Student: A phenylalanine on the target, a four helix bundle protein from a Kofleriaceae bacterium, sits ringed by this nanobody's side chains.

The target is: MFHAQTIAHEFVAAVRPVIAAVKPQDGNLADQLKRASTSASLNLAEGNRRAGRDRVARFRIASGECGEAVDALRLAVGFGYVADGAIADALGLGDRLGAMLWRLTHPRP

The starting nanobody is: EVQLQASGGGFVQPGGSLRLSCAASGATSGSDFQGWFRQAPGKEREFVSAISVVNDSIHYYADSVKGRFTISRDNSKNTVYLQMNSLRAEDTATYYCAWFRLRGRAGVPIYWGQGTQVTVSS

Predicted complex (target, then binder):
């Protein structure tokens, strides 16, 4: 399999302990983390099965969801629910996934 | 540099209401949040609520205040409000307006205003 889907699966796995830490304190932010990270992975998978404009459209959705998940991770730190270290792995994977999704939506000549 | 002016604190009986306001001035930009933390004596400062400065449909509440407190923003000014209803003794604290920036990996910089005292007692 191409590296992007592997990174997406690793990202979802890395977000899970953050969701667990946030949930007792803020159920809505925990739900947002889960929905956005899962949706990024699922839309990437769907884009891999499509062609043409529909393929790029799916990758664009995945990119937005990845960004939303990364923002929610940073909010978890900003609101004081978790320490910086608790999101480090997930944040690194989210940044990598975002970069891959950017390439998939902005082909070079 | 962001400067924050909080007001609206006071004394109220249990079950009562208060409305806090926080006006921001100075250099503001980007994907920031404005919100409220509180600190009771002998406790750590804790998050209460926040709202996006660019999209006021994006807002958050700590579970302890959800359903009782409402955050809102004045679109014409950098001012947020916290409507606090059904107040309880446990809500007694110094309330701090805060401004957060979400960019960078070195943490989330927070700019603090002066505190305003909220006291809920019979």
């Amino acid at each position: 399999m191409f590296h992007a889907q592997t990174i997406a699966h690793e990202f979802v796995a890395a977000v899970r302990p953050v969701i667990a830490a946030v949930k007792p304190q803020d159920g809505n932010l925990a739900d947002q983390l889960k929905r956005a990270s899962t949706s990024a992975s699922l839309n990437l998978a769907e884009g891999n099965r499509r062609a043409g404009r529909d393929r790029v459209a799916r990758f664009r959705i995945a990119s937005g969801e990845c960004g939303e998940a990364v923002d929610a991770l940073r909010l978890a730190v900003g609101f004081g629910y978790v320490a910086d270290g608790a999101i480090a792995d997930a944040l690194g994977l989210g940044d990598r996934l975002g970069a891959m999704l950017w390439r998939l939506t902005h082909p070079r000549p | 540099e962001v400067q924050l002016q909080a007001s609206g604190g006071g004394f109220v009986q249990p079950g009562g209401s208060l409305r806090l306001s926080c006006a921001a001035s100075g250099a503001t930009s980007g994907s920031d949040f404005q919100g409220w933390f509180r600190q009771a004596p002998g406790k750590e400062r804790e998050f209460v609520s926040a709202i996006s400065v660019v999209n006021d449909s994006i807002h958050y509440y700590a579970d302890s205040v959800k359903g009782r407190f409402t955050i809102s923003r004045d679109n014409s000014k950098n001012t947020v409000y916290l409507q606090m209803n059904s107040l309880r003794a446990e809500d007694t604290a110094t309330y701090y307006c805060a401004w957060f920036r979400l960019r960078g990996r070195a943490g989330v910089p927070i700019y603090w205003g002066q505190g305003t005292q909220v006291t809920v007692s019979s």

Tutor: Structures and outcomes here are computed predictions, not assay results. Numbering is sequential along each chain, with no antibody scheme. Every mutation is on the nanobody, made in the template, the best design so far.

Student: The first trial is R103Y with A106V, in CDR3. R103 forms a salt bridge with target D71; A106 has no lasting contact. How well does this bind?

Tutor: Probably far less well than before, with no reliable pose. Losing the salt bridge may contribute, but neither mutation is isolated.

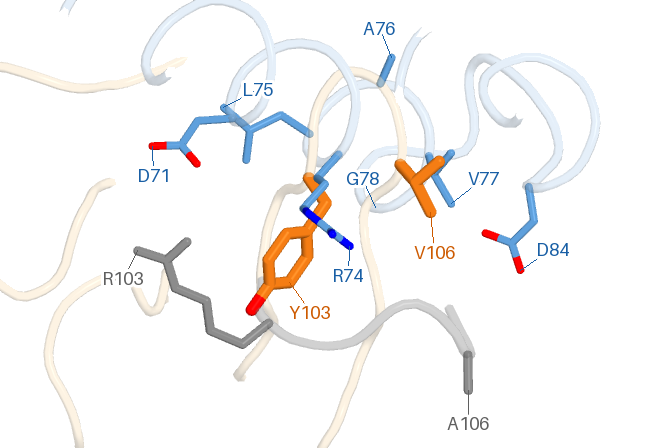
R103Y and A106V overlaid on the template pose near target D71 and V77, with old side chains gray, new ones orange and target residues blue. The close-ups each come from a single predicted structure, whose polar contacts are dashed; only those that persist from model to model count as bonds in the text.

Student: Which direction does binding move with F100W and G107E? F100 rests on target G78 and F79; G107 grazes target D84.

Tutor: Downward, in the prediction. W100 adds a hydrogen bond to G78's backbone, but E107 sits near D84, plausibly repelling it, and binder R103 loses its salt bridge.

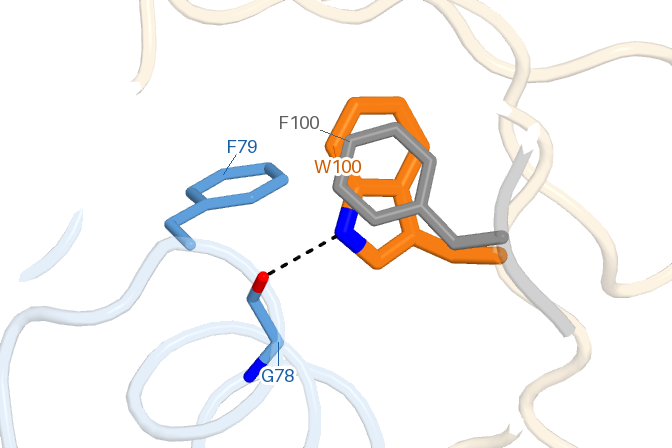
F100W beside target G78 and F79.

Student: F33, in CDR1, touches target L75; G104 has a backbone hydrogen bond with target R74, whose positive charge lies near binder R105. Do F33R, G104D and R105F tighten or loosen binding?

Tutor: Predicted binding is far looser, and placement is uncertain. Putting a charge against greasy L75 is one possible cause.

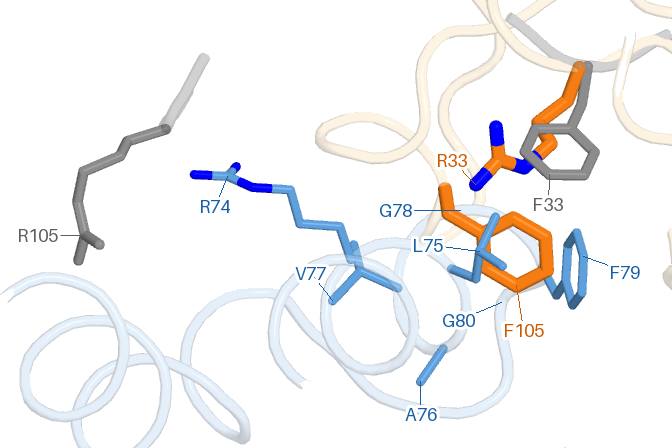
R105F and F33R overlaid on the template pose near target R74 and L75.

Student: Characterise L102I with G107H. L102 lies against target R74 and L75, while G107 brushes target D84.

Tutor: Greatly impaired binding is predicted. No dependable pose emerges, so contacts cannot explain it.

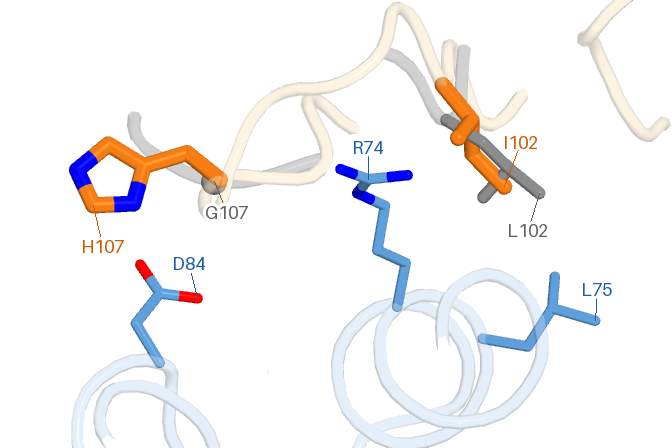
L102I and G107H near target R74, L75 and D84.

Student: How well does it bind after R105I and V108P? R105 is near target R74; V108 contacts target V77 and G78.

Tutor: Probably much less well, without a settled pose. Proline might distort CDR3, though either mutation could be responsible.

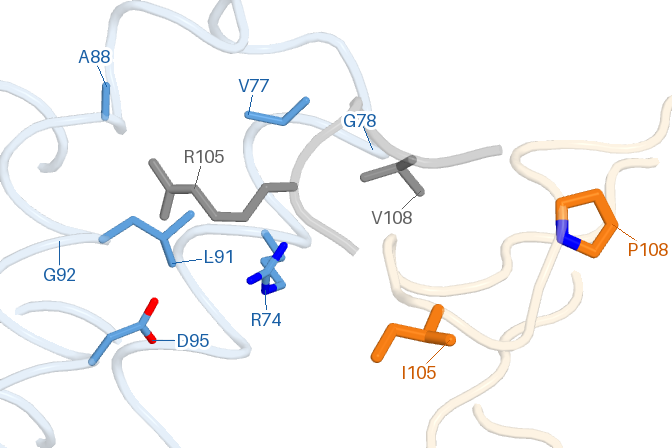
V108P and R105I overlaid on the template pose near target V77, G78 and L91.

Student: Which way does binding move with F33W and I110V? F33 leans on target L75; I110 skims target G78.

Tutor: Upward, as modelled, so both enter the template. They keep those contacts, while framework Y60 trades a hydrogen bond to target Q32 for contact with target N28. The larger tryptophan may cover L75 better, but its effect is not isolated.

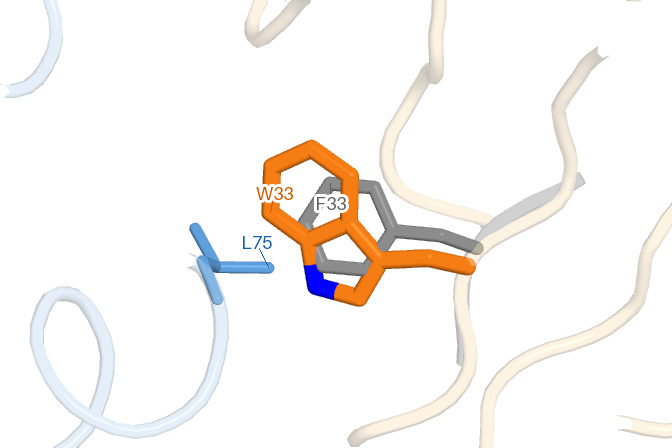
F33W beside target L75.

Student: Is binding tighter or looser with F100N, R103H and V110H? F100 covers target G78 and F79, R103 pairs with target D71, and V110 grazes G78.

Tutor: Far looser is the prediction, with no trustworthy placement. Small, polar asparagine probably suits F79's ring poorly.

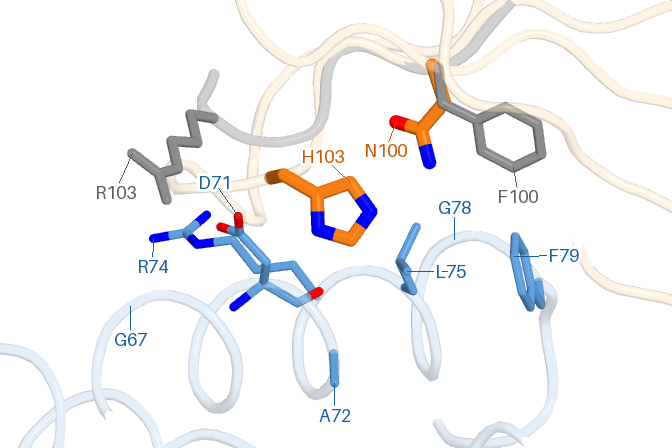
R103H and F100N overlaid on the template pose near target D71 and F79.

Student: Characterise S31N, I58R and R103L. S31 in CDR1 and I58 in CDR2 lack steady contacts; R103 pairs with target D71.

Tutor: Essentially unchanged binding is predicted, so the template stays. L103 lets go, but N31 hydrogen-bonds to D71 and R58 forms a salt bridge with it, perhaps compensating.

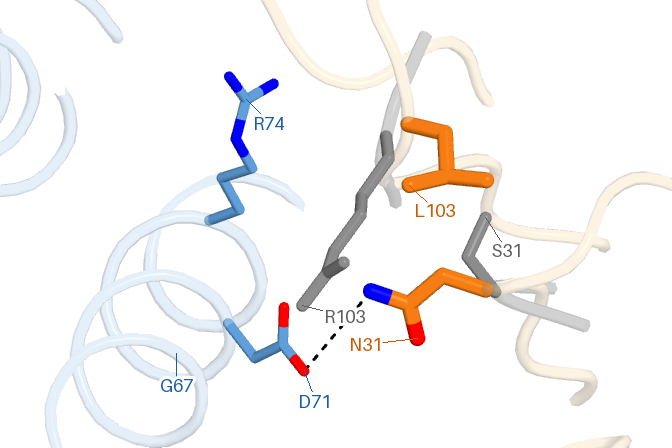
R103L and S31N near target D71 and R74.

Student: How does it fare after W33I, F100Q and V108D? On the target, W33 touches L75, F100 touches G78 and F79, and V108 touches R74, V77 and G78.

Tutor: It probably binds far less well, and the pose is unresolved. Burying polar groups on this largely nonpolar patch is likely costly.

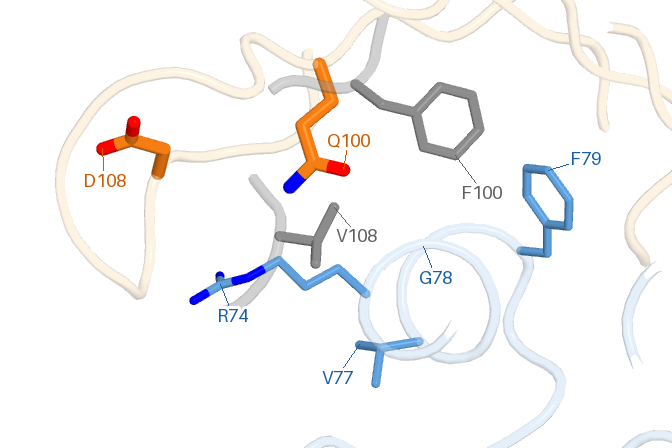
F100Q and V108D overlaid on the template pose near target V77, G78 and F79.

Student: Where does binding go with F100L, R103H and G107Y? F100 covers target G78 and F79, R103 pairs with target D71, and G107 brushes target R74 and D84.

Tutor: Upward, by prediction, and all three are kept. The pose shifts. L100 retains its contacts, while H103 has no steady partner. Y107 lies across target D71, R74 and L75, with backbone-to-backbone hydrogen bonds to R74 and G78. That plausibly outweighs the lost salt bridge, though the mutations share the credit.

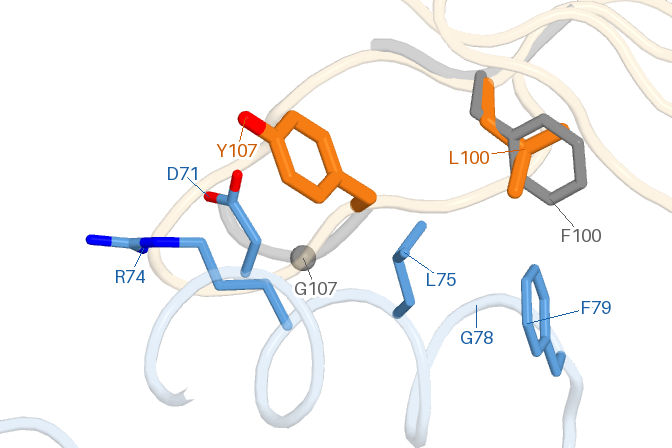
G107Y and F100L near target R74, L75 and F79, with the old binder overlaid on the new pose.

Student: R105 now forms a salt bridge with target D84, lies along target I87, A88 and L91, and has a backbone hydrogen bond with target R74. Does R105Y bind more tightly or loosely?

Tutor: Much more loosely, as computed. Of those partners, Y105 keeps only L91, and binder Y107 loses its backbone bond to target G78. A rigid, neutral ring apparently cannot replace arginine's reach and charge.

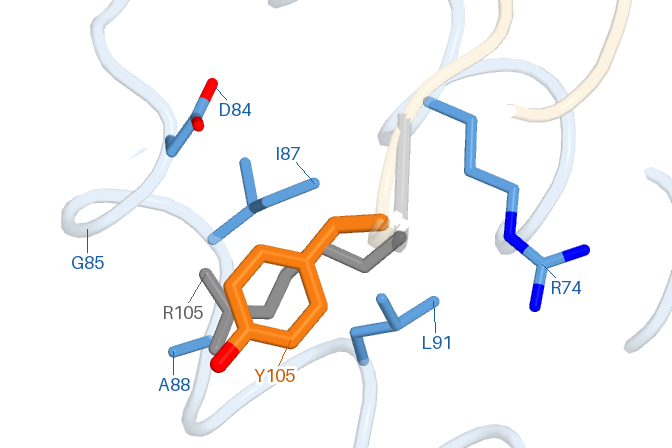
R105Y near target D84, I87 and L91.

Student: Characterise H103L, R105Y and Y107G together. H103 has no regular partner, R105 pairs with target D84, and Y107 spans target D71, R74 and L75.

Tutor: Severely impaired binding is expected, with no clear pose. R105Y is already very damaging alone, so the cost of removing Y107's ring cannot be separated.

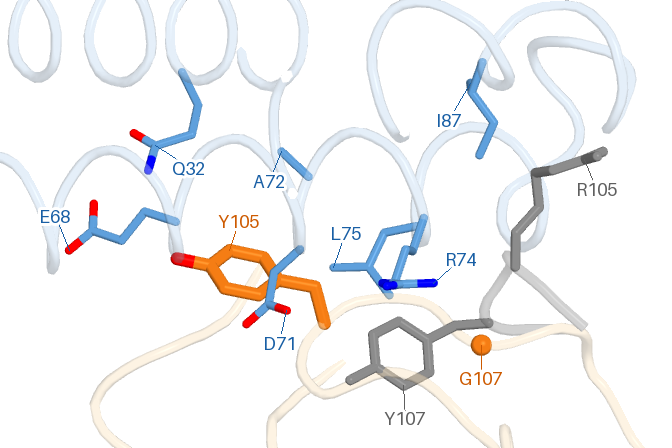
R105Y and Y107G overlaid on the template pose near target D71, R74 and I87.

Student: How well does it bind after R105K, which keeps the charge facing target D84?

Tutor: Probably less well. K105 retains the bond with target R74 and touches target L91, but loses D84, I87 and A88. Charge alone seems insufficient; arginine's longer, forked end may be needed to span them.

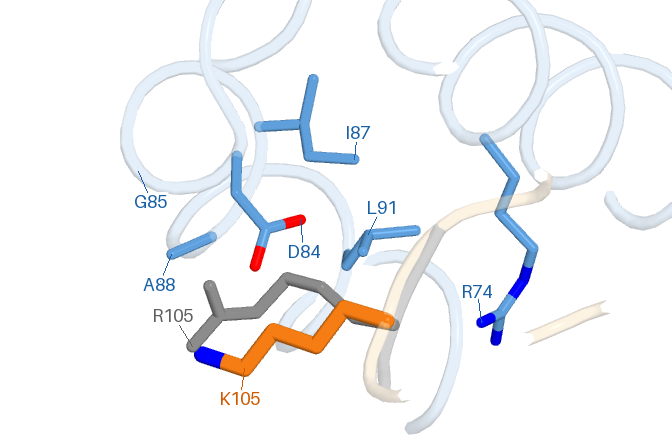
R105K near target R74, D84 and L91.

Student: Which direction with R105I, replacing that same partner of target D84?

Tutor: Sharply downward, in the prediction. I105 keeps the bond with target R74 and touches target D84, I87 and L91, but has no salt bridge. The pose shifts, and binder Y60 leaves target F79. Nonpolar contact alone seems insufficient too.

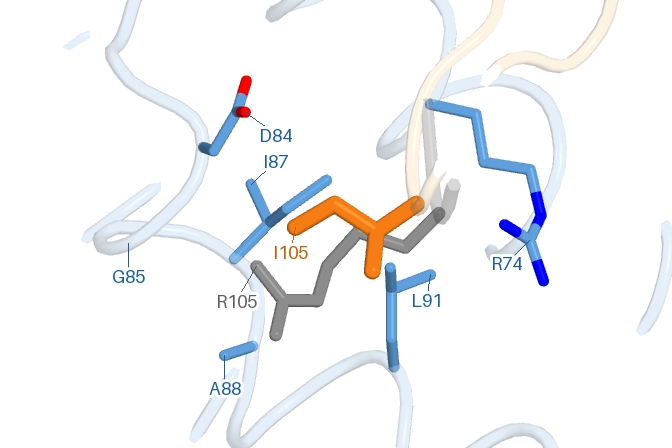
R105I near target D84, I87 and L91.

Student: A106 now rests against target V77. Is A106G tighter or looser than the template?

Tutor: Tighter, as predicted, so it is carried forward. G106 only skims the target, but binder R105 gains a backbone hydrogen bond with target D84, and binder V108 settles onto target V77 and G78. Glycine's flexibility probably lets its neighbours fit better.

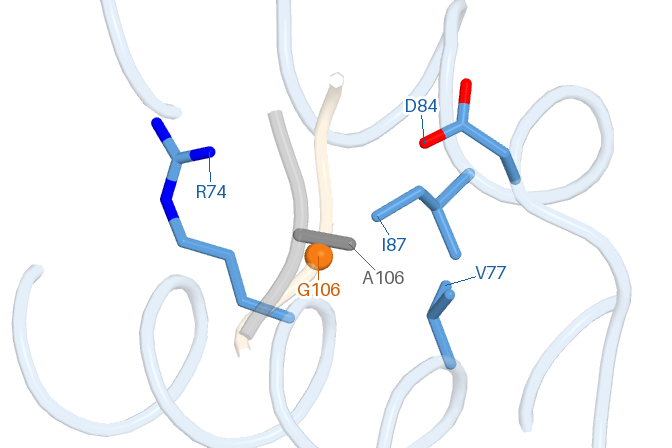
A106G near target R74, V77 and D84.

Student: Characterise W33H, R105Y and V108S. On the target, W33 touches D71 and L75, R105 pairs with D84, and V108 covers V77 and G78.

Tutor: Greatly impaired binding is predicted, without a credible pose. R105Y could account for that, and the smaller, more polar H33 and S108 may also sacrifice packing.

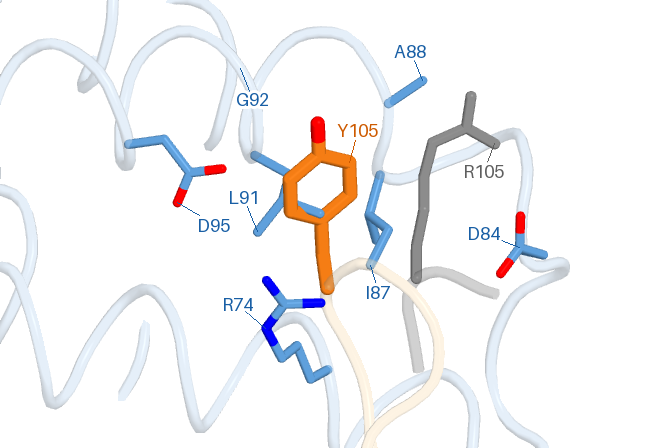
R105Y overlaid on the template pose near target D84, I87 and L91.

Student: Which design comes out best?

Tutor: The one with F33W, F100L, R103H, A106G, G107Y and I110V, predicted to bind far better than the start, with a confidently modelled interface.

Its sequence is: EVQLQASGGGFVQPGGSLRLSCAASGATSGSDWQGWFRQAPGKEREFVSAISVVNDSIHYYADSVKGRFTISRDNSKNTVYLQMNSLRAEDTATYYCAWLRLHGRGYVPVYWGQGTQVTVSS

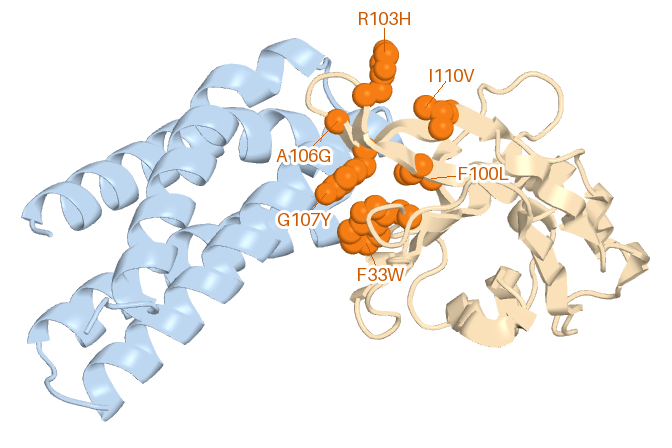
The final complex, with target pale blue, binder pale orange and side chains differing from the start as orange spheres.

Student: What does this target want from a binder?

Tutor: The predictions favor nonpolar cover over target L75, V77, G78 and F79. Binder F37, F47, A50 and Y60, never varied here, surround F79 with L100, while W33 covers L75 and V108 meets V77 and G78.

In CDR3 they favor arginine at 105 reaching target D84 and glycine at 106, both supported by single mutations. They also favor tyrosine at 107 along the target helix, though it never changes alone. A salt bridge from 103 appears dispensable when other residues engage target D71.

They argue against tyrosine, isoleucine or even lysine at 105 and, less certainly, against an acid near target D84 or small polar or charged side chains at binder positions 33, 100 and 108.